Student: What surface does this 66-residue minibinder cover on BolA from Gammaproteobacteria?

The target sequence is: MVTTHDIKQWIETGLSESRVISAEGDGHHFEAVVLCPTFEGQTALTRHRLVYNALGSHMQSDIHALSLKTYTPDEYERG

The starting binder is: NIVDRIIEIMLELPPEMSGDQLKAIYDFLKDFKEKAKLSKKEIKQLEELFDFMEELIGIAEAKANQ

This is the structural model for those sequences.
């Protein structure tokens, strides 16, 4: 069974400098909040693609459904 | 801009959408791109969205084959 710890570990391993500050889920549907300084200057769409690419085959084989919120650390601190 | 809103909606859609549902939206947006009066920025934004949707369709189809 996939856990929120798995989601955090996979994203942080696959996307350099990223930090998952919140991960929620029920084993099937997951929501993650991802901070990464390299998101600076990138659109929400590009940020989503970077996280999907970092997860790779986990998106196909392990993760049934994933919803994302993406920020730079600066964006998150201001909010 | 209308394309900003389309992208927002697409990113909020249920992540478990089927490949067929994604293809239907993809085809609709392709037709929209051809018929609408869009700026160069809006066209570029849609082309990026199409690339992402192609990835999502591939993921959904791979899941369906498992």

Tutor: It covers a mostly helical patch and the neighbouring loop and strand, using its first and third helices. All structures and binding effects here are computed predictions, plausible but unmeasured. Each mutant is compared with its parent, the best design so far.

Student: Where does Ile7 to Arg with Lys63 to Ala land relative to the starting binder?

Tutor: Far below it, with no reliable binding pose predicted. In the parent, Ile7 rests against target Leu45, and Lys63 hydrogen-bonds to the backbone of target Met59, Ile63 and His64. Arginine brings charge to a nonpolar contact and alanine cannot make those bonds, so either could be responsible.

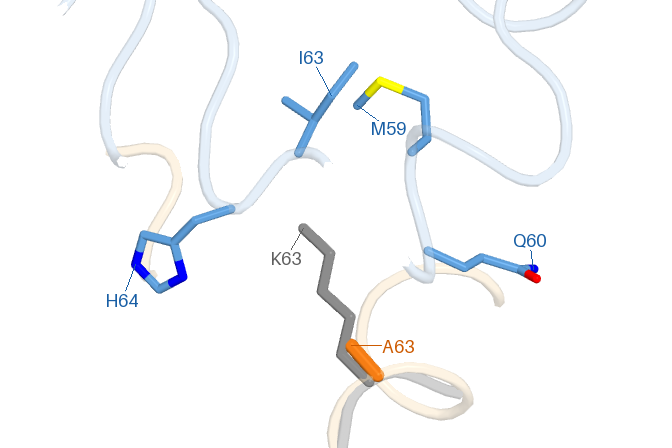
Lys63 to Ala overlaid on the parent's pose, with the old side chain gray, the new one orange, and target Met59, Gln60, Ile63 and His64 blue. Here and below, any dashes link polar atoms that lie close in one sampled model; a bond that most other predictions lack is treated as absent in the text.

Student: Does Phe28 to Arg with Ile59 to Asn lose affinity?

Tutor: No, it gains predicted affinity and becomes the parent. Binder position 28, in helix 2, has no lasting target contact either way. Ile59 lies against target Tyr52, Met59 and Gln60, while the polar Asn59 keeps only Met59. Binder Gln66 gains target Ser61, and binder Glu55 loses its salt bridge to target Arg49. These contacts do not explain the gain.

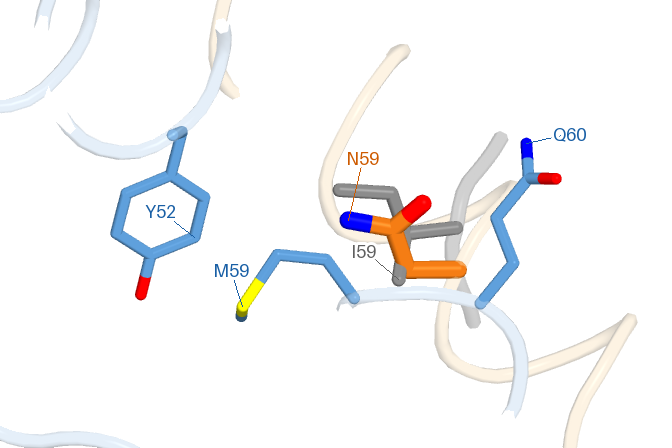
Ile59 to Asn, with target Tyr52, Met59 and Gln60.

Student: Does the Glu55 to Gln mutant bind more tightly?

Tutor: Yes, it is predicted to, and it is carried forward. Glu55 only grazes target Tyr52 and Asn53, whereas glutamine hydrogen-bonds to Asn53. An amide can both donate and accept hydrogen bonds, which may suit that partner. Binder Asp51 also gains a salt bridge to target Arg49.

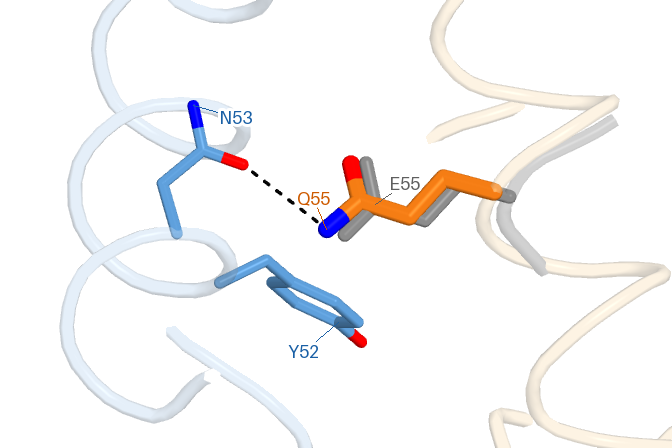
Glu55 to Gln, with target Tyr52 and Asn53.

Student: Does Asn1 to Ser with Pro14 to Phe favour or disfavour binding?

Tutor: It favours predicted binding, and both substitutions are kept. Neither position contacts the target steadily, before or after. Binder Pro15 trades target Ala65 for Ser67, and binder Phe52 gains target His48. Binder Glu16 loses its packing against target His29, and the Asp51 salt bridge goes. Replacing a proline may let helix 1 settle differently, but neither substitution is isolated.

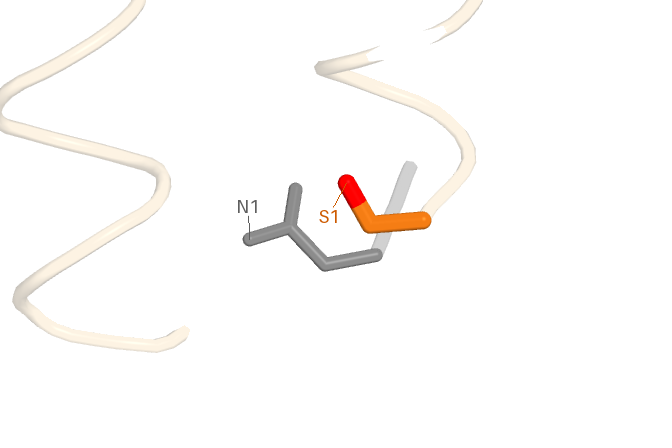
Asn1 to Ser, with no target residue close enough to draw.

Student: Is Lys63 to Arg likely to make the binder stickier?

Tutor: No, predicted binding is about the same, so the parent stays. Arginine keeps the hydrogen bonds to the backbone of target Met59, Ile63 and His64, and its own backbone bonds to that of target Gln60. Either long, positive donor seems to serve.

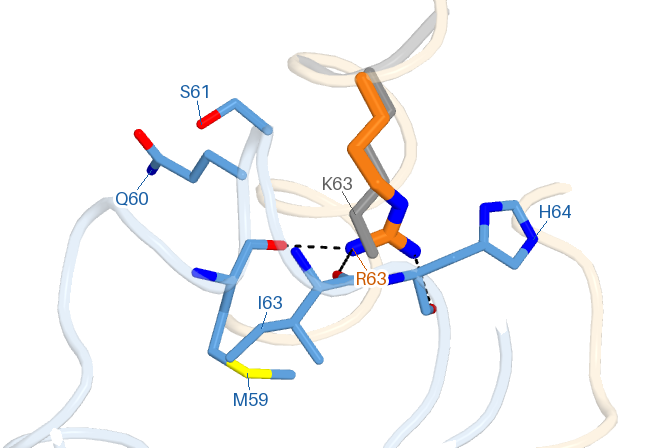
Lys63 to Arg, with target Met59, Gln60, Ile63 and His64.

Student: Where does Leu49 to Lys land relative to the parent?

Tutor: Far below it, and the prediction cannot place the binder with confidence. Leu49 sits against target Leu45, a hydrophobic contact that probably tolerates charge poorly.

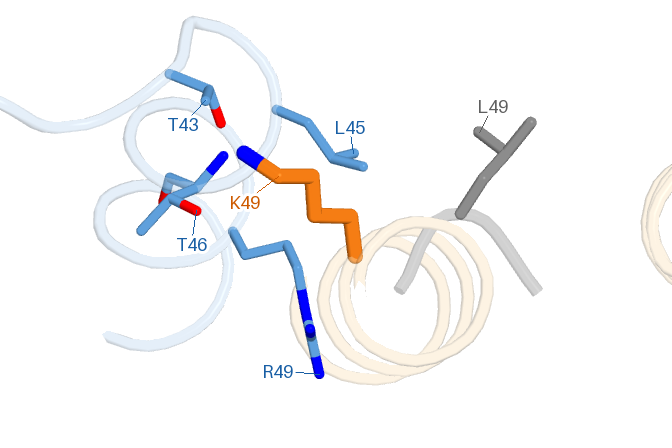
Leu49 to Lys overlaid on the parent's pose, with target Thr43, Leu45, Thr46 and Arg49.

Student: Does Gln45 to Phe cost affinity?

Tutor: Yes, predicted affinity falls. Binder Gln45 only brushes target Leu45, while phenylalanine packs against it. Binder Glu48 gains packing with target Thr46 and the Asp51 salt bridge returns, but binder Ile7 loses target Leu45 and binder Pro15 loses target Ser67. The ring may displace helix 1.

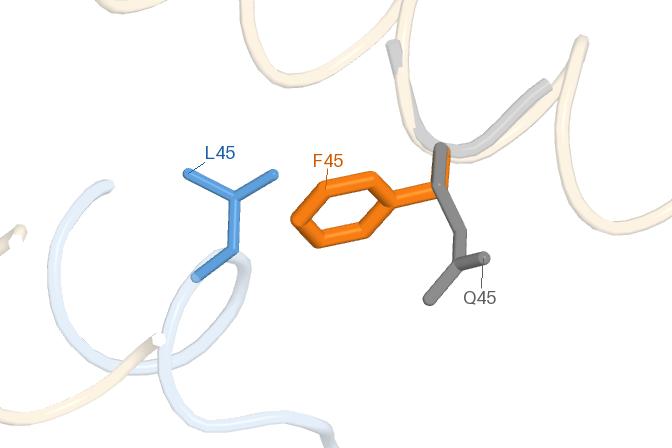
Gln45 to Phe, with target Leu45.

Student: Does Glu48 to Asp with Asn59 to Tyr bind more tightly?

Tutor: No, modelled binding is weaker. Binder Glu48 lies against target Leu45, hydrogen-bonds to Thr46 and forms a salt bridge with Arg49. Aspartate keeps the charge but hardly reaches, suggesting that length matters. Tyr59, like Asn59, contacts target Met59 and Gln60, though it may share the blame.

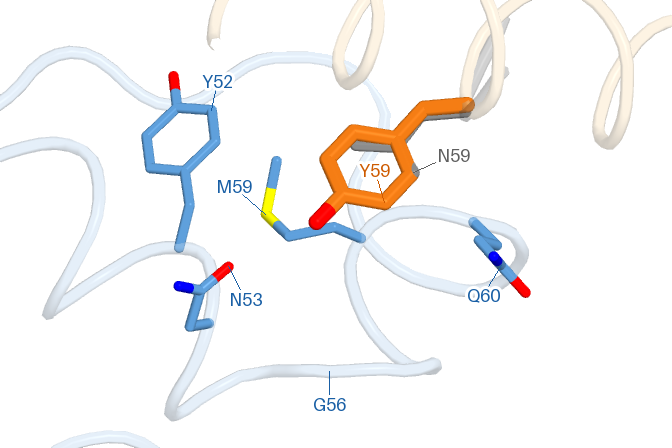
Asn59 to Tyr, with target Tyr52, Asn53, Met59 and Gln60.

Student: How does Glu16 to Gly with Asn59 to Tyr affect binding?

Tutor: It is predicted to disfavour binding. Binder position 16 swaps a faint contact with target His29 for one with Ala65, and tyrosine again keeps target Met59 and Gln60. Glycine may loosen helix 1, or tyrosine may fit poorly; the contacts do not decide.

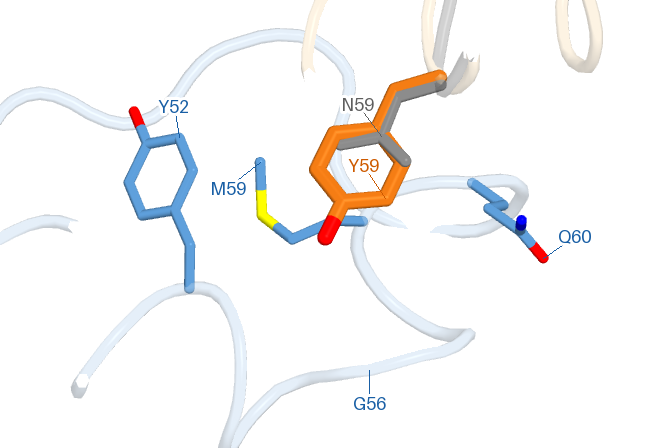
Asn59 to Tyr, with target Tyr52, Gly56, Met59 and Gln60.

Student: Is Ile9 to Thr with Asn59 to Tyr likely to be stickier?

Tutor: No, it is expected to be less sticky. Neither residue at binder position 9 engages the target steadily, and tyrosine keeps the same partners, but binder Gln66 loses target Ser61. Tyr59 recurs in these weaker mutants, making it suspect, although it never appears alone.

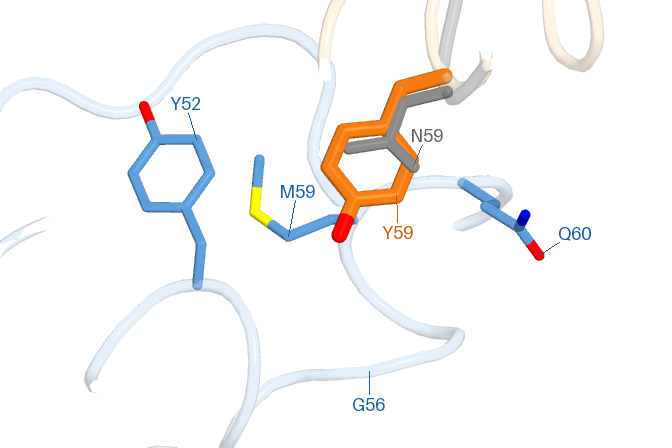
Asn59 to Tyr, beside target Tyr52, Gly56, Met59 and Gln60.

Student: Where does Pro15 to Arg land?

Tutor: Far below the parent in predicted binding. Arginine still meets target Leu66 and Ser67, while binder Asn59 loses target Gln60. That hardly explains so large a drop; perhaps compact, rigid proline suits this strand better than a long, charged chain.

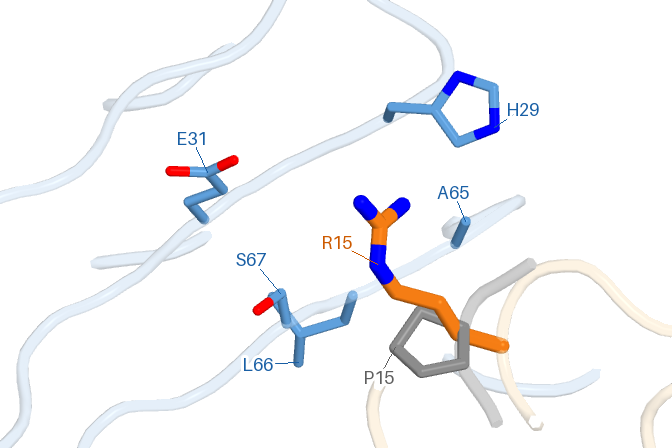
Pro15 to Arg, with target His29, Glu31, Ala65, Leu66 and Ser67.

Student: Does Glu16 to Gln with Leu49 to Lys lose affinity?

Tutor: Yes, the predicted loss is large, and no dependable pose emerges. In the parent, Glu16 only skims target His29, while Leu49 packs against target Leu45. Lys49 does similar harm alone, so it probably suffices here.

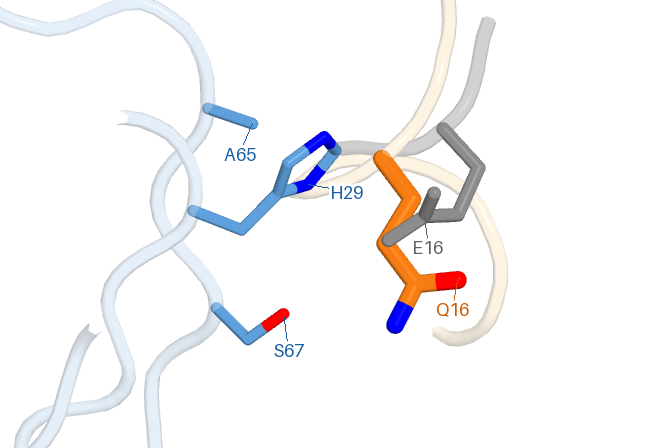
Glu16 to Gln overlaid on the parent's pose, with target His29, Ala65 and Ser67.

Student: Does Asn59 to Leu with Lys63 to Ser bind more tightly?

Tutor: No, computed binding is far weaker. Leucine keeps target Met59 and Gln60, but serine loses lysine's hydrogen bonds to the target backbone, probably for lack of reach. Binder Gln66 also loses its bond to target Gln60 and its contact with Ser61. Leucine may contribute too.

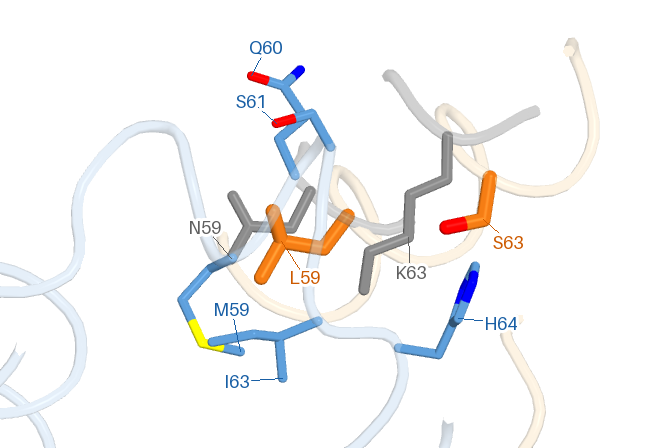
Lys63 to Ser and Asn59 to Leu, with target Met59, Gln60, Ser61, Ile63 and His64.

Student: Does Glu16 to Ser with Gln55 to Asp favour or disfavour binding?

Tutor: Neither, by prediction, so the parent stays. Binder position 16 gives up its slight touch on target His29. Asp55 replaces the hydrogen bond to target Asn53 with a salt bridge to Arg49, possibly an even trade.

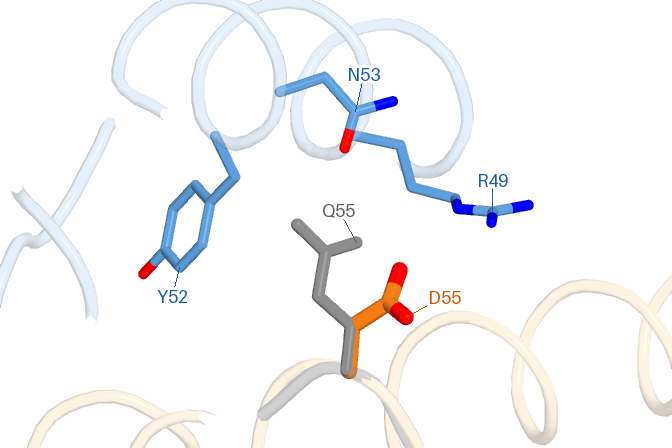
Gln55 to Asp, with target Arg49, Tyr52 and Asn53.

Student: Is Leu49 to Tyr with Gln55 to Asn likely to be stickier?

Tutor: No, it is predicted to be much less sticky. Tyrosine still contacts target Leu45, the shorter Asn55 loses the bond to target Asn53, and binder Phe14 now meets target His48 and Tyr52. The bulkier tyrosine may shift the binder, but the two effects cannot be separated.

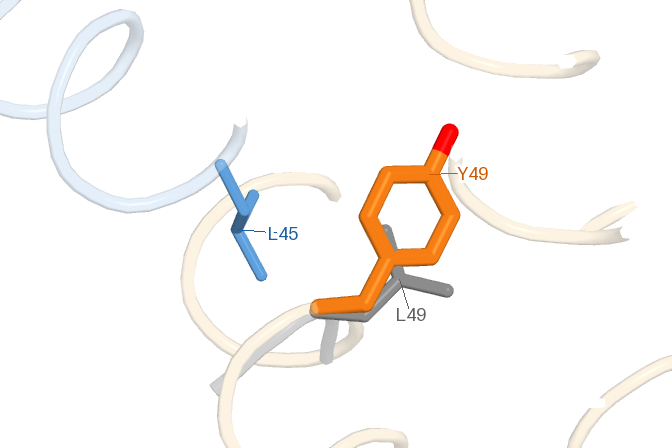
Leu49 to Tyr, with target Leu45.

Student: Where does Gln45 to Asn with Lys63 to Ser land?

Tutor: Below the parent in the predictions. Binder position 45 only grazes target Leu45 either way. Serine bonds to the backbone of target Gln60 but loses lysine's bonds to target Met59, Ile63 and His64, which seems the likelier cause.

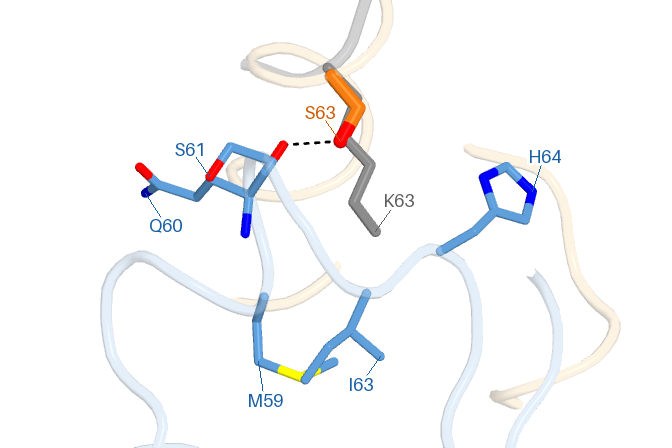
Lys63 to Ser, with target Met59, Gln60, Ile63 and His64.

Student: Which design is best overall?

Tutor: The one carrying Asn1 to Ser, Pro14 to Phe, Phe28 to Arg, Glu55 to Gln and Ile59 to Asn. It is predicted to bind far better than the start, with a confidently modelled interface.

Its sequence is: SIVDRIIEIMLELFPEMSGDQLKAIYDRLKDFKEKAKLSKKEIKQLEELFDFMEQLIGNAEAKANQ

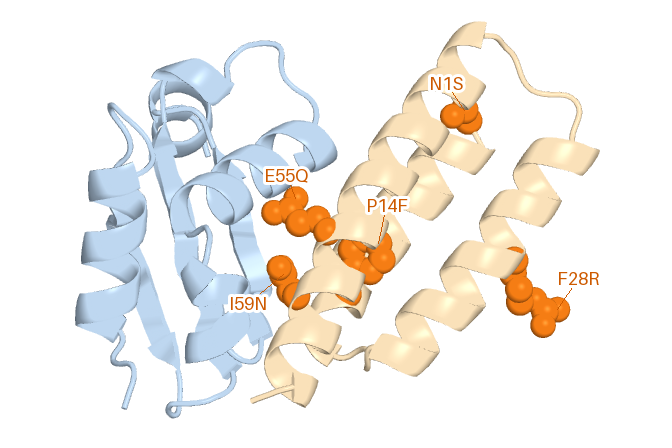
The final complex, with the target pale blue, the binder pale orange, and side chains that differ from the start as orange spheres.

Student: What does this target want from a binder?

Tutor: The predictions favour nonpolar side chains around target Leu45 and Tyr52, supplied by binder Ile7, Leu11, Leu49, Phe52 and Leu56, with compact Pro15 against the target's strand.

Around these, they favour polar groups with enough reach. Binder Glu48 meets target Thr46 and Arg49, and binder Gln55 meets target Asn53, though an aspartate paired with Arg49 seems comparable. Binder position 63 suits lysine or arginine, which can bond to the target backbone, with binder Asn59 and Gln66 beside target Gln60.

They disfavour lysine at binder position 49, arginine at 15 and phenylalanine at 45, so an added hydrophobic contact is no guarantee of improvement. Shortening binder residues 48 or 63, putting arginine at 7, or putting tyrosine at 49 or 59 also looks unfavourable, though that evidence comes only from paired substitutions.